Researcher: The target is bacterial 3-deoxy-manno-octulosonate-8-phosphatase: MIKLIVLDVDGTLTDGKLYVTNLGDEMKAFNVKDGLGITQAISQGKEIAIITGKTSQIVTKRCQELGIKEIHQGIKNKIATLDLILEKYSISYDNVAYMGDDLIDLAVMKKCKLAGAPKDSVEEILNISDFISTKNGGDGAVREFIEYILKKENLWNNVVNHFVPTEQ

The starting antibody Fv, numbered sequentially along each chain (H: heavy, L: light; target residues unprefixed), is: VH: QVQLVQSGAEVKKPGASVKVSCKASGYDFTGYYMHWVRQAPGQRLEWMGDILPRSGNTGYNQKFKGRVTITRDTSASTAYMELSSLRSEDTAVYYCARERGDVFDSWGQGTLVTVSS VL: DIVMTQSPLSLPVTPGEPASISCRSRQSLQDSDGISYLAWYLQKPGQSPQLLIYKADNRESGVPDRFSGSGSGTDFTLKISRVEAEDVGVYYCFQYLYLPLTFGGGTKLEIK

Computed backbone of the complex, before any changes:
Amino acid sequence: MIKLIVLDVDGTLTDGKLYVTNLGDEMKAFNVKDGLGITQAISQGKEIAIITGKTSQIVTKRCQELGIKEIHQGIKNKIATLDLILEKYSISYDNVAYMGDDLIDLAVMKKCKLAGAPKDSVEEILNISDFISTKNGGDGAVREFIEYILKKENLWNNVVNHFVPTEQ
Amino acid sequence: QVQLVQSGAEVKKPGASVKVSCKASGYDFTGYYMHWVRQAPGQRLEWMGDILPRSGNTGYNQKFKGRVTITRDTSASTAYMELSSLRSEDTAVYYCARERGDVFDSWGQGTLVTVSS
Amino acid sequence: DIVMTQSPLSLPVTPGEPASISCRSRQSLQDSDGISYLAWYLQKPGQSPQLLIYKADNRESGVPDRFSGSGSGTDFTLKISRVEAEDVGVYYCFQYLYLPLTFGGGTKLEIK
Repeated sequence: MIKLIVLDVDGTLTDGKLYVTNLGDEMKAFNVKDGLGITQAISQGKEIAIITGKTSQIVTKRCQELGIKEIHQGIKNKIATLDLILEKYSISYDNVAYMGDDLIDLAVMKKCKLAGAPKDSVEEILNISDFISTKNGGDGAVREFIEYILKKENLWNNVVNHFVPTEQ
Repeated sequence: QVQLVQSGAEVKKPGASVKVSCKASGYDFTGYYMHWVRQAPGQRLEWMGDILPRSGNTGYNQKFKGRVTITRDTSASTAYMELSSLRSEDTAVYYCARERGDVFDSWGQGTLVTVSS
Repeated sequence: DIVMTQSPLSLPVTPGEPASISCRSRQSLQDSDGISYLAWYLQKPGQSPQLLIYKADNRESGVPDRFSGSGSGTDFTLKISRVEAEDVGVYYCFQYLYLPLTFGGGTKLEIK
């Protein structure tokens, strides 16, 4: 049973492009279908965690909007961070689904029960992934991964029924 | 030594609610999923739902949608299951069970709830 | 819901003889990792259930080695190599691959 879904940000929740201005402002673009997928996974009892190497208030605000409480930014050692989360929730790597797109995710993804990758991930990530999305990062890959997890566990009908009441 | 001690037997009328408690000891209560499972007389075990006490996040069997509420008090190391709009077919023994390694490794003693007019 | 069917419903056994209990799932309980997420519980008279076997063939700590689980996918078996008087009770199979979690109908083991 998957209990924790761990997501990278750049190249997974986003398209992986850097949008910066001459004044040093940053932009990130998130997909609203990914957002609904995340909120519905939480509603079905899944824990969501973000582990990313970069620090950004844009990411903090997006996570707060979605109800994500495990927000881990500025992370150099993703295994060490995930180990602390697993201890906190008394779960193991057998309960973890992880989606990432680049080499910084490789070692931790190999330890997880379910490794997922956006379509545009680097070759090394694609080669070890149990699930490869038909969508690119930032373009619905996370949504597709969440749907796969919830369908596999027979939870997706609960999500659909929430939006279409049974007395229809 | 892991122990799960449940509240005593209850008799209820149809339409009432019941709240069963499960007090945990001998382990870190906040770190393990707690489940509720019931057994009507002569029938199989039936899973009702769970909670992770650290987060308060719950999952429910859709069969009980809208009637079951699982909660906890982390300061008292106690989980609760409340079943509303009781019917005679809700007469059962209600168990709490701790999850370890995705299975139920420790069970409470059970709480008989009898629903009769 | 994943329907779990056990046979026999009642199993009278002479002490010292072997016993075999079958569980069939309507859907495969085998995940992509090759592991079947099937457990066995014993409920002794007047007691709470106790875990015997997990992941189809792994004995829980403290469970005697006369108990063994086998099978994969949709068909599973619990074997007791030599039934003892303390083994009396109802045996339930349990699937934990899909939600809601579901139990089999039970097999009552009795001493002749």

Modeller: All structures and binding outcomes here are computational predictions, and none has been measured.

Researcher: What does H:Tyr33→Trp do in CDR-H1?

Modeller: Predicted affinity is much higher, and this variant becomes the template. Tyrosine rests against Lys3, whereas tryptophan also reaches Glu47, Tyr89 and Ile91. Its larger ring system probably covers the nonpolar parts of these side chains more fully, outweighing the loss of the salt bridge between H:Asp102 and Lys3.

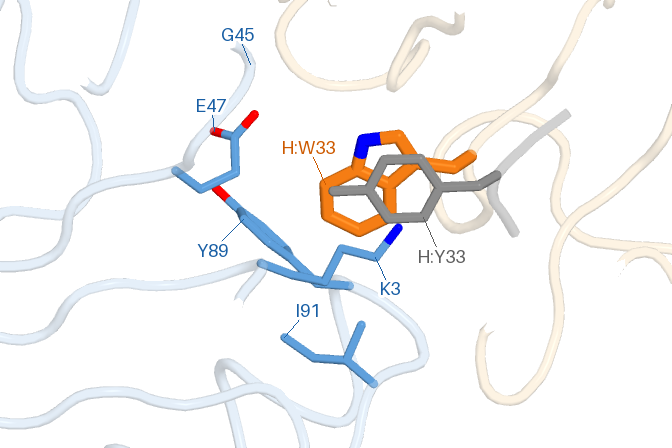
H:Tyr33→Trp near Lys3, Glu47, Tyr89 and Ile91, with the old side chain gray, the new one orange and target residues blue. Dashes in these pictures mark polar contacts in a single prediction; the description keeps to bonds found in a majority of the models.

Researcher: And H:Ser55→Ala, in CDR-H2?

Modeller: It ranks far lower than the template. Serine's hydroxyl hydrogen-bonds to Glu47, on a target strand, while alanine offers only a backbone bond to Lys69. H:Trp33 and H:Leu52 also lose touch with Glu47, and the return of the H:Asp102 bridge to Lys3 does not compensate. The hydroxyl may help seat the surrounding residues against this glutamate.

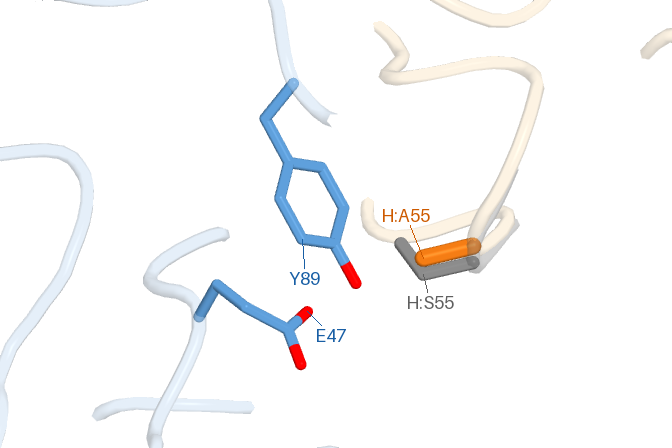
H:Ser55→Ala with Glu47 and Tyr89.

Researcher: What about H:Gly31→His, H:Tyr32→Leu and H:Arg54→Gln together?

Modeller: The predicted effect is strongly negative. In the template, the H:Gly31 backbone hydrogen-bonds to Ser90 and H:Tyr32 lies against it. H:Arg54 bonds to the Lys88 backbone and leans on Lys88 and Tyr89. The variant cannot be placed reliably, so its contacts are unknown and no single mutation can be blamed.

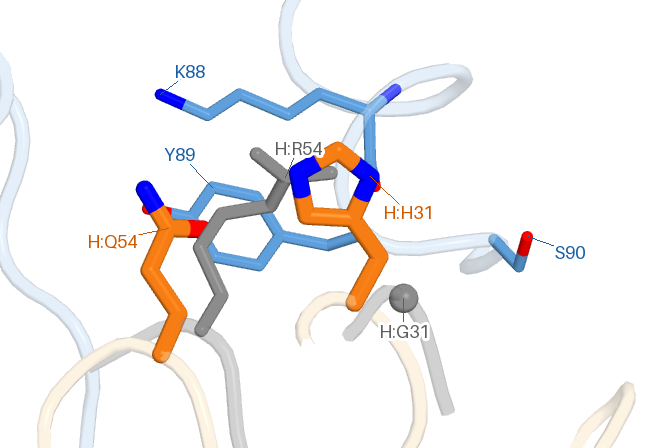
H:Arg54→Gln and H:Gly31→His beside Lys88, Tyr89 and Ser90.

Researcher: How does H:Trp33→Arg fare alongside L:Asp33→Thr and L:Tyr37→Gly in CDR-L1?

Modeller: The set is predicted to destabilize the complex severely, leaving the binding geometry uncertain. It removes the tryptophan ring along with both the L:Asp33 salt bridge and the L:Tyr37 hydrogen bond to Lys113. Arginine might also be repelled by Lys3, but these effects cannot be separated.

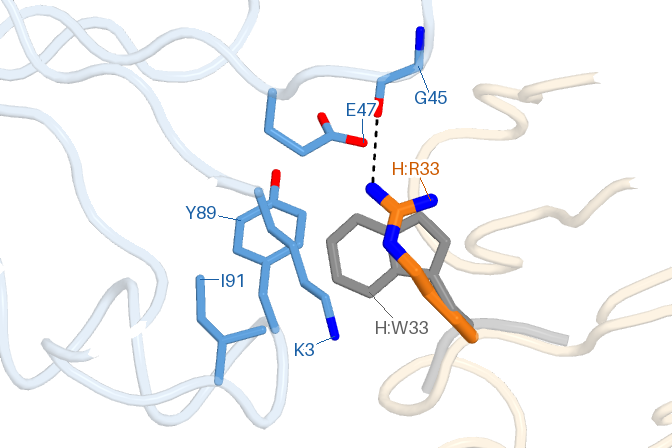
H:Trp33→Arg among Lys3, Glu47, Tyr89 and Ile91.

Researcher: What happens with L:Lys55→Asn in CDR-L2?

Modeller: Predicted affinity is lower. Lysine forms a salt bridge with Asp94 in a target loop, whereas asparagine finds no consistent partner. The shorter, neutral side chain probably lacks both the reach and the charge for this pairing, so lysine stays.

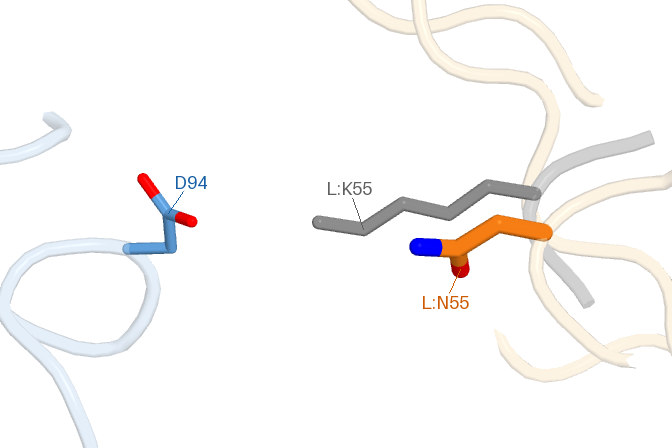
L:Lys55→Asn next to Asp94.

Researcher: And H:Trp33→Gln on its own?

Modeller: It ranks far below the template, with no dependable placement on the target. Tryptophan spans Lys3, Glu47, Tyr89 and Ile91, and a flexible, polar glutamine presumably cannot replace that broad, flat surface. Changing this position alone is enough to unsettle the modelled complex.

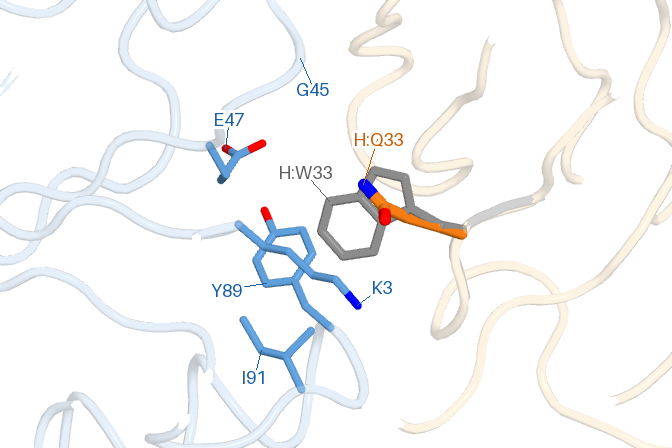
H:Trp33→Gln with Lys3, Glu47, Tyr89 and Ile91.

Researcher: What does H:Gly31→Ala give?

Modeller: The predicted effect is essentially neutral. Both residues hydrogen-bond to Ser90 through the backbone, which would explain why an added methyl group matters so little. The template keeps glycine.

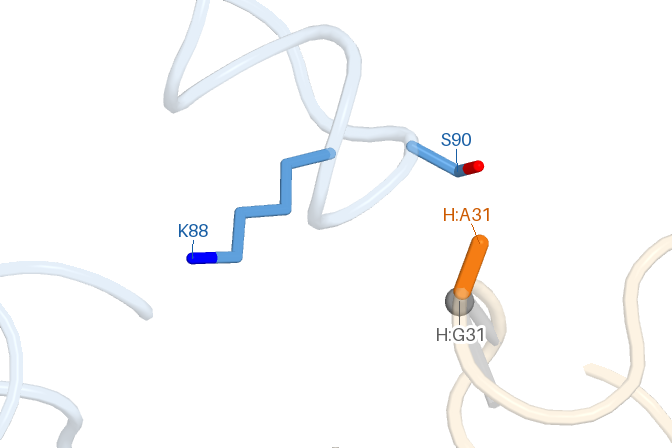
H:Gly31→Ala near Lys88 and Ser90.

Researcher: How about H:Arg54→Ala with L:Leu97→Arg in CDR-L3?

Modeller: The pair is predicted to stabilize the complex and becomes the template. Alanine gives up arginine's contacts with Lys88 and only grazes Tyr89. At L:97, old and new side chains alike just brush Met1 and Glu153. The contacts do not explain the gain. Removing a positive charge near Lys88 or adding one near Glu153 could help, but neither mutation is tested alone.

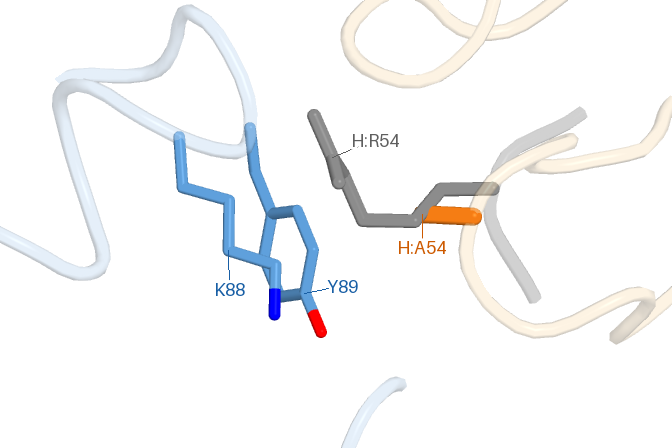
H:Arg54→Ala beside Lys88 and Tyr89.

Researcher: What about H:Ser55→Arg and H:Asn57→Thr, plus H:Asp102→Ile in CDR-H3?

Modeller: Predicted affinity falls sharply, and the variant's position on the target is unresolved. In the template, H:Ser55 and H:Asn57 both hydrogen-bond to Glu47. The asparagine also bonds to the backbones of Ile42 and Lys46, and H:Asp102 bonds to Asn95. Arginine could in principle pair with Glu47, but may be too bulky here. Any of these mutations could contribute.

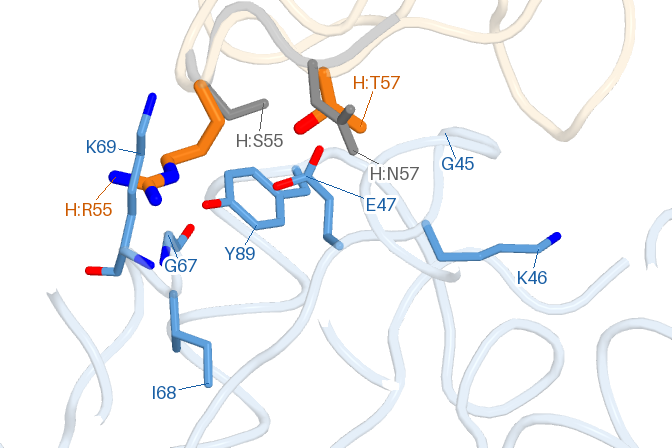
H:Asn57→Thr and H:Ser55→Arg laid onto the template's pose, near Gly45, Lys46, Glu47 and Lys69.

Researcher: What does L:Ser32→Asp do in CDR-L1?

Modeller: The ranking is about the same, so the template is unchanged. Serine has no regular partner, while aspartate forms a salt bridge with Lys152 on a target helix. However, L:Tyr37 loses its hydrogen bond to Lys113, and the two changes may roughly cancel.

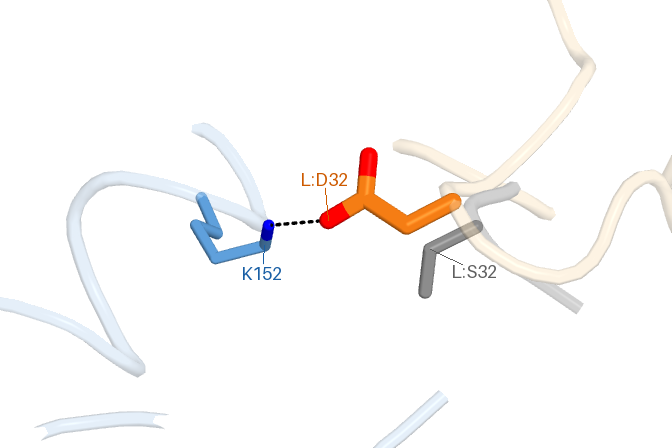
L:Ser32→Asp with Lys152.

Researcher: And L:Ser32→Asp combined with L:Asp57→Ser and L:Leu99→Ala?

Modeller: This ranks higher, and all three mutations enter the template. L:Asp32 again pairs with Lys152, while L:57, in CDR-L2, makes no lasting contact before or after. In CDR-L3, alanine keeps leucine's backbone bond to Glu153 and its contact with Leu155, but loses Met1 and the bond to Asn154. H:Asn57 also lets go of Ile42 and Gly45.

Since L:Asp32 alone is neutral, the gain seems to need at least one of the other mutations, though the contacts do not show why.

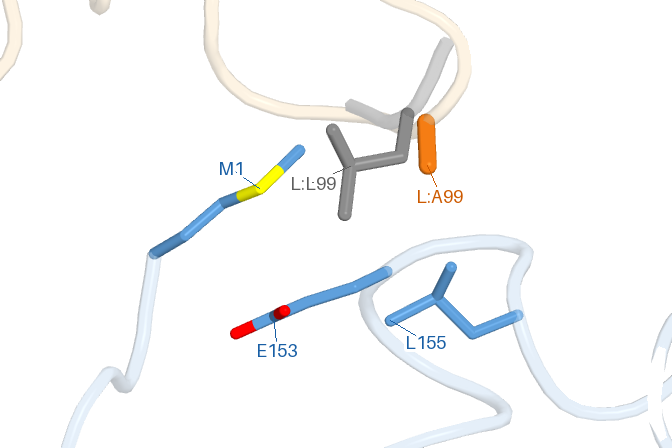
L:Leu99→Ala near Met1, Glu153 and Leu155.

Researcher: How do H:Tyr32→Met, H:Trp33→Tyr and L:Asp32→Ser compare with that template?

Modeller: Their predicted effect is strongly negative. Methionine still lies against Ser90, but tyrosine at H:33 keeps only Lys3, giving up Glu47 and Ile91. L:Ser32 makes only faint contact with Lys152 in place of the salt bridge. New bridges from L:Asp31 to Lys152 and from H:Asp102 to Lys3 do not make up the difference. Losing tryptophan is the likeliest cause, given the effect of that swap alone in the opposite direction, although the others may contribute.

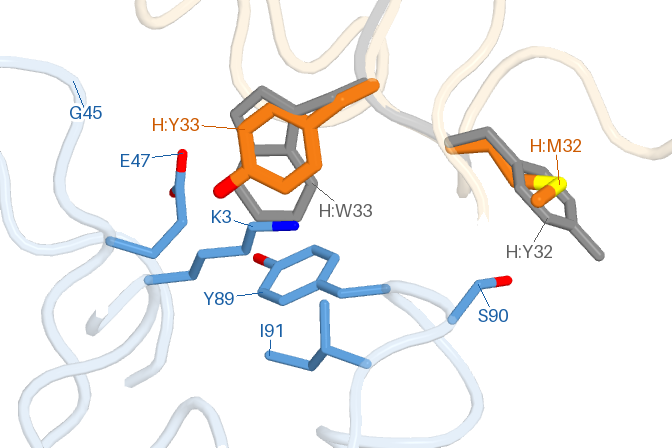
H:Trp33→Tyr and H:Tyr32→Met with Lys3, Glu47, Tyr89, Ser90 and Ile91.

Researcher: What about H:Gly31→Glu, H:Tyr32→Lys and L:Asp31→Tyr?

Modeller: They rank much lower, and no trustworthy arrangement of the complex emerges. The heavy-chain mutations put long, charged side chains where glycine and tyrosine meet Ser90. The light-chain mutation removes a carboxylate that pairs with Lys113. Either region could account for the decline.

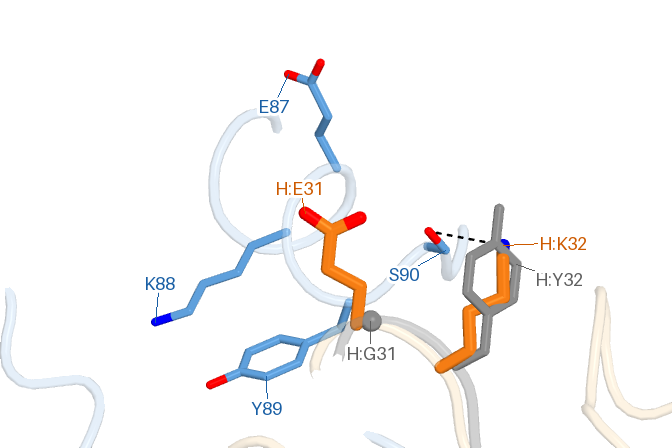
H:Gly31→Glu and H:Tyr32→Lys near Glu87, Lys88, Tyr89 and Ser90.

Researcher: And L:Asp31→Glu with L:Leu101→Phe in CDR-L3?

Modeller: These are predicted to destabilize the complex greatly, and its geometry becomes uncertain. In the template, L:Asp31 bridges to Lys113 and L:Leu101 sits against Met1. Glutamate keeps the charge and phenylalanine stays hydrophobic, but both are larger. That suggests a tight fit at one or both sites.

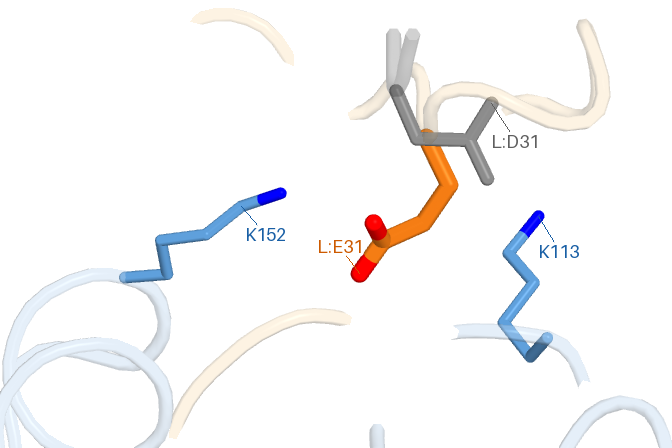
L:Asp31→Glu laid onto the template's pose, beside Lys113 and Lys152.

Researcher: What does H:Asn57→Tyr do in CDR-H2?

Modeller: Predicted affinity is far lower, with no reliable binding arrangement. Asparagine both hydrogen-bonds to Glu47 and nestles against it. Tyrosine can also donate a hydrogen bond, but its hydroxyl lies much farther out, and the ring probably crowds this stretch of the target.

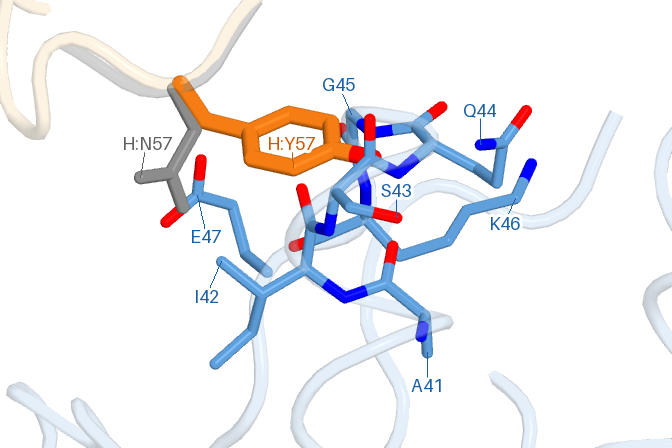
H:Asn57→Tyr laid onto the template's pose, with the target segment from Ala41 to Glu47.

Researcher: Which design ranks highest overall?

Modeller: The template carrying H:Tyr33→Trp, H:Arg54→Ala, L:Ser32→Asp, L:Asp57→Ser, L:Leu97→Arg and L:Leu99→Ala. It ranks far above the start, and its interface is predicted with confidence.

Its sequence is: VH: QVQLVQSGAEVKKPGASVKVSCKASGYDFTGYWMHWVRQAPGQRLEWMGDILPASGNTGYNQKFKGRVTITRDTSASTAYMELSSLRSEDTAVYYCARERGDVFDSWGQGTLVTVSS VL: DIVMTQSPLSLPVTPGEPASISCRSRQSLQDDDGISYLAWYLQKPGQSPQLLIYKASNRESGVPDRFSGSGSGTDFTLKISRVEAEDVGVYYCFQYRYAPLTFGGGTKLEIK

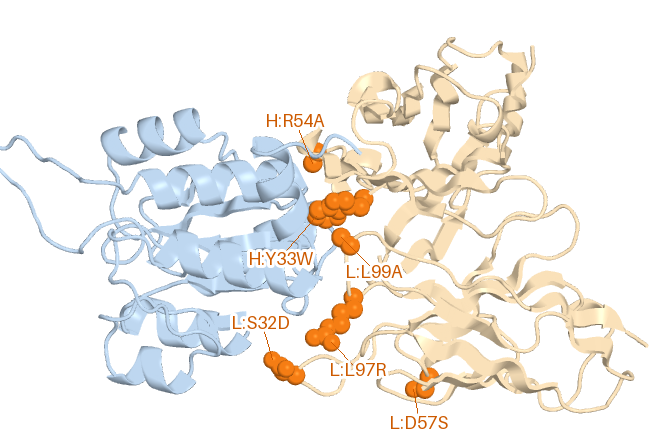
The whole final complex, with the target pale blue, the binder pale orange and side chains that differ from the start as orange spheres.

Researcher: What does this target want from a binder?

Modeller: The predictions most clearly favor a broad aromatic side chain at H:33, with tryptophan covering Lys3, Glu47 and Ile91, and small hydrogen-bond donors at H:55 and H:57 facing Glu47. Around them, H:Glu99 pairs with Lys3, H:Leu52 meets Tyr89, and H:Gly31 and H:Tyr32 hold Ser90. Alanine is tolerated at H:31.

On the light chain, the favored design presents aspartates at L:31, L:32 and L:33 to Lys113 and Lys152, although L:Asp32 alone brings no predicted gain. Lysine is preferred to asparagine at L:55, even though its Asp94 bridge is not seen in the final model. CDR-L3 supplies a backbone bond to Glu153 from L:99, where alanine suffices, and a leucine at L:101 against Met1.

The predictions argue against shrinking H:Trp33, removing the H:Ser55 hydroxyl or putting a bulky ring at H:57. Enlarging L:31 and L:101 together is also disfavored, and an extra salt bridge is no guarantee of higher predicted affinity when other contacts are lost.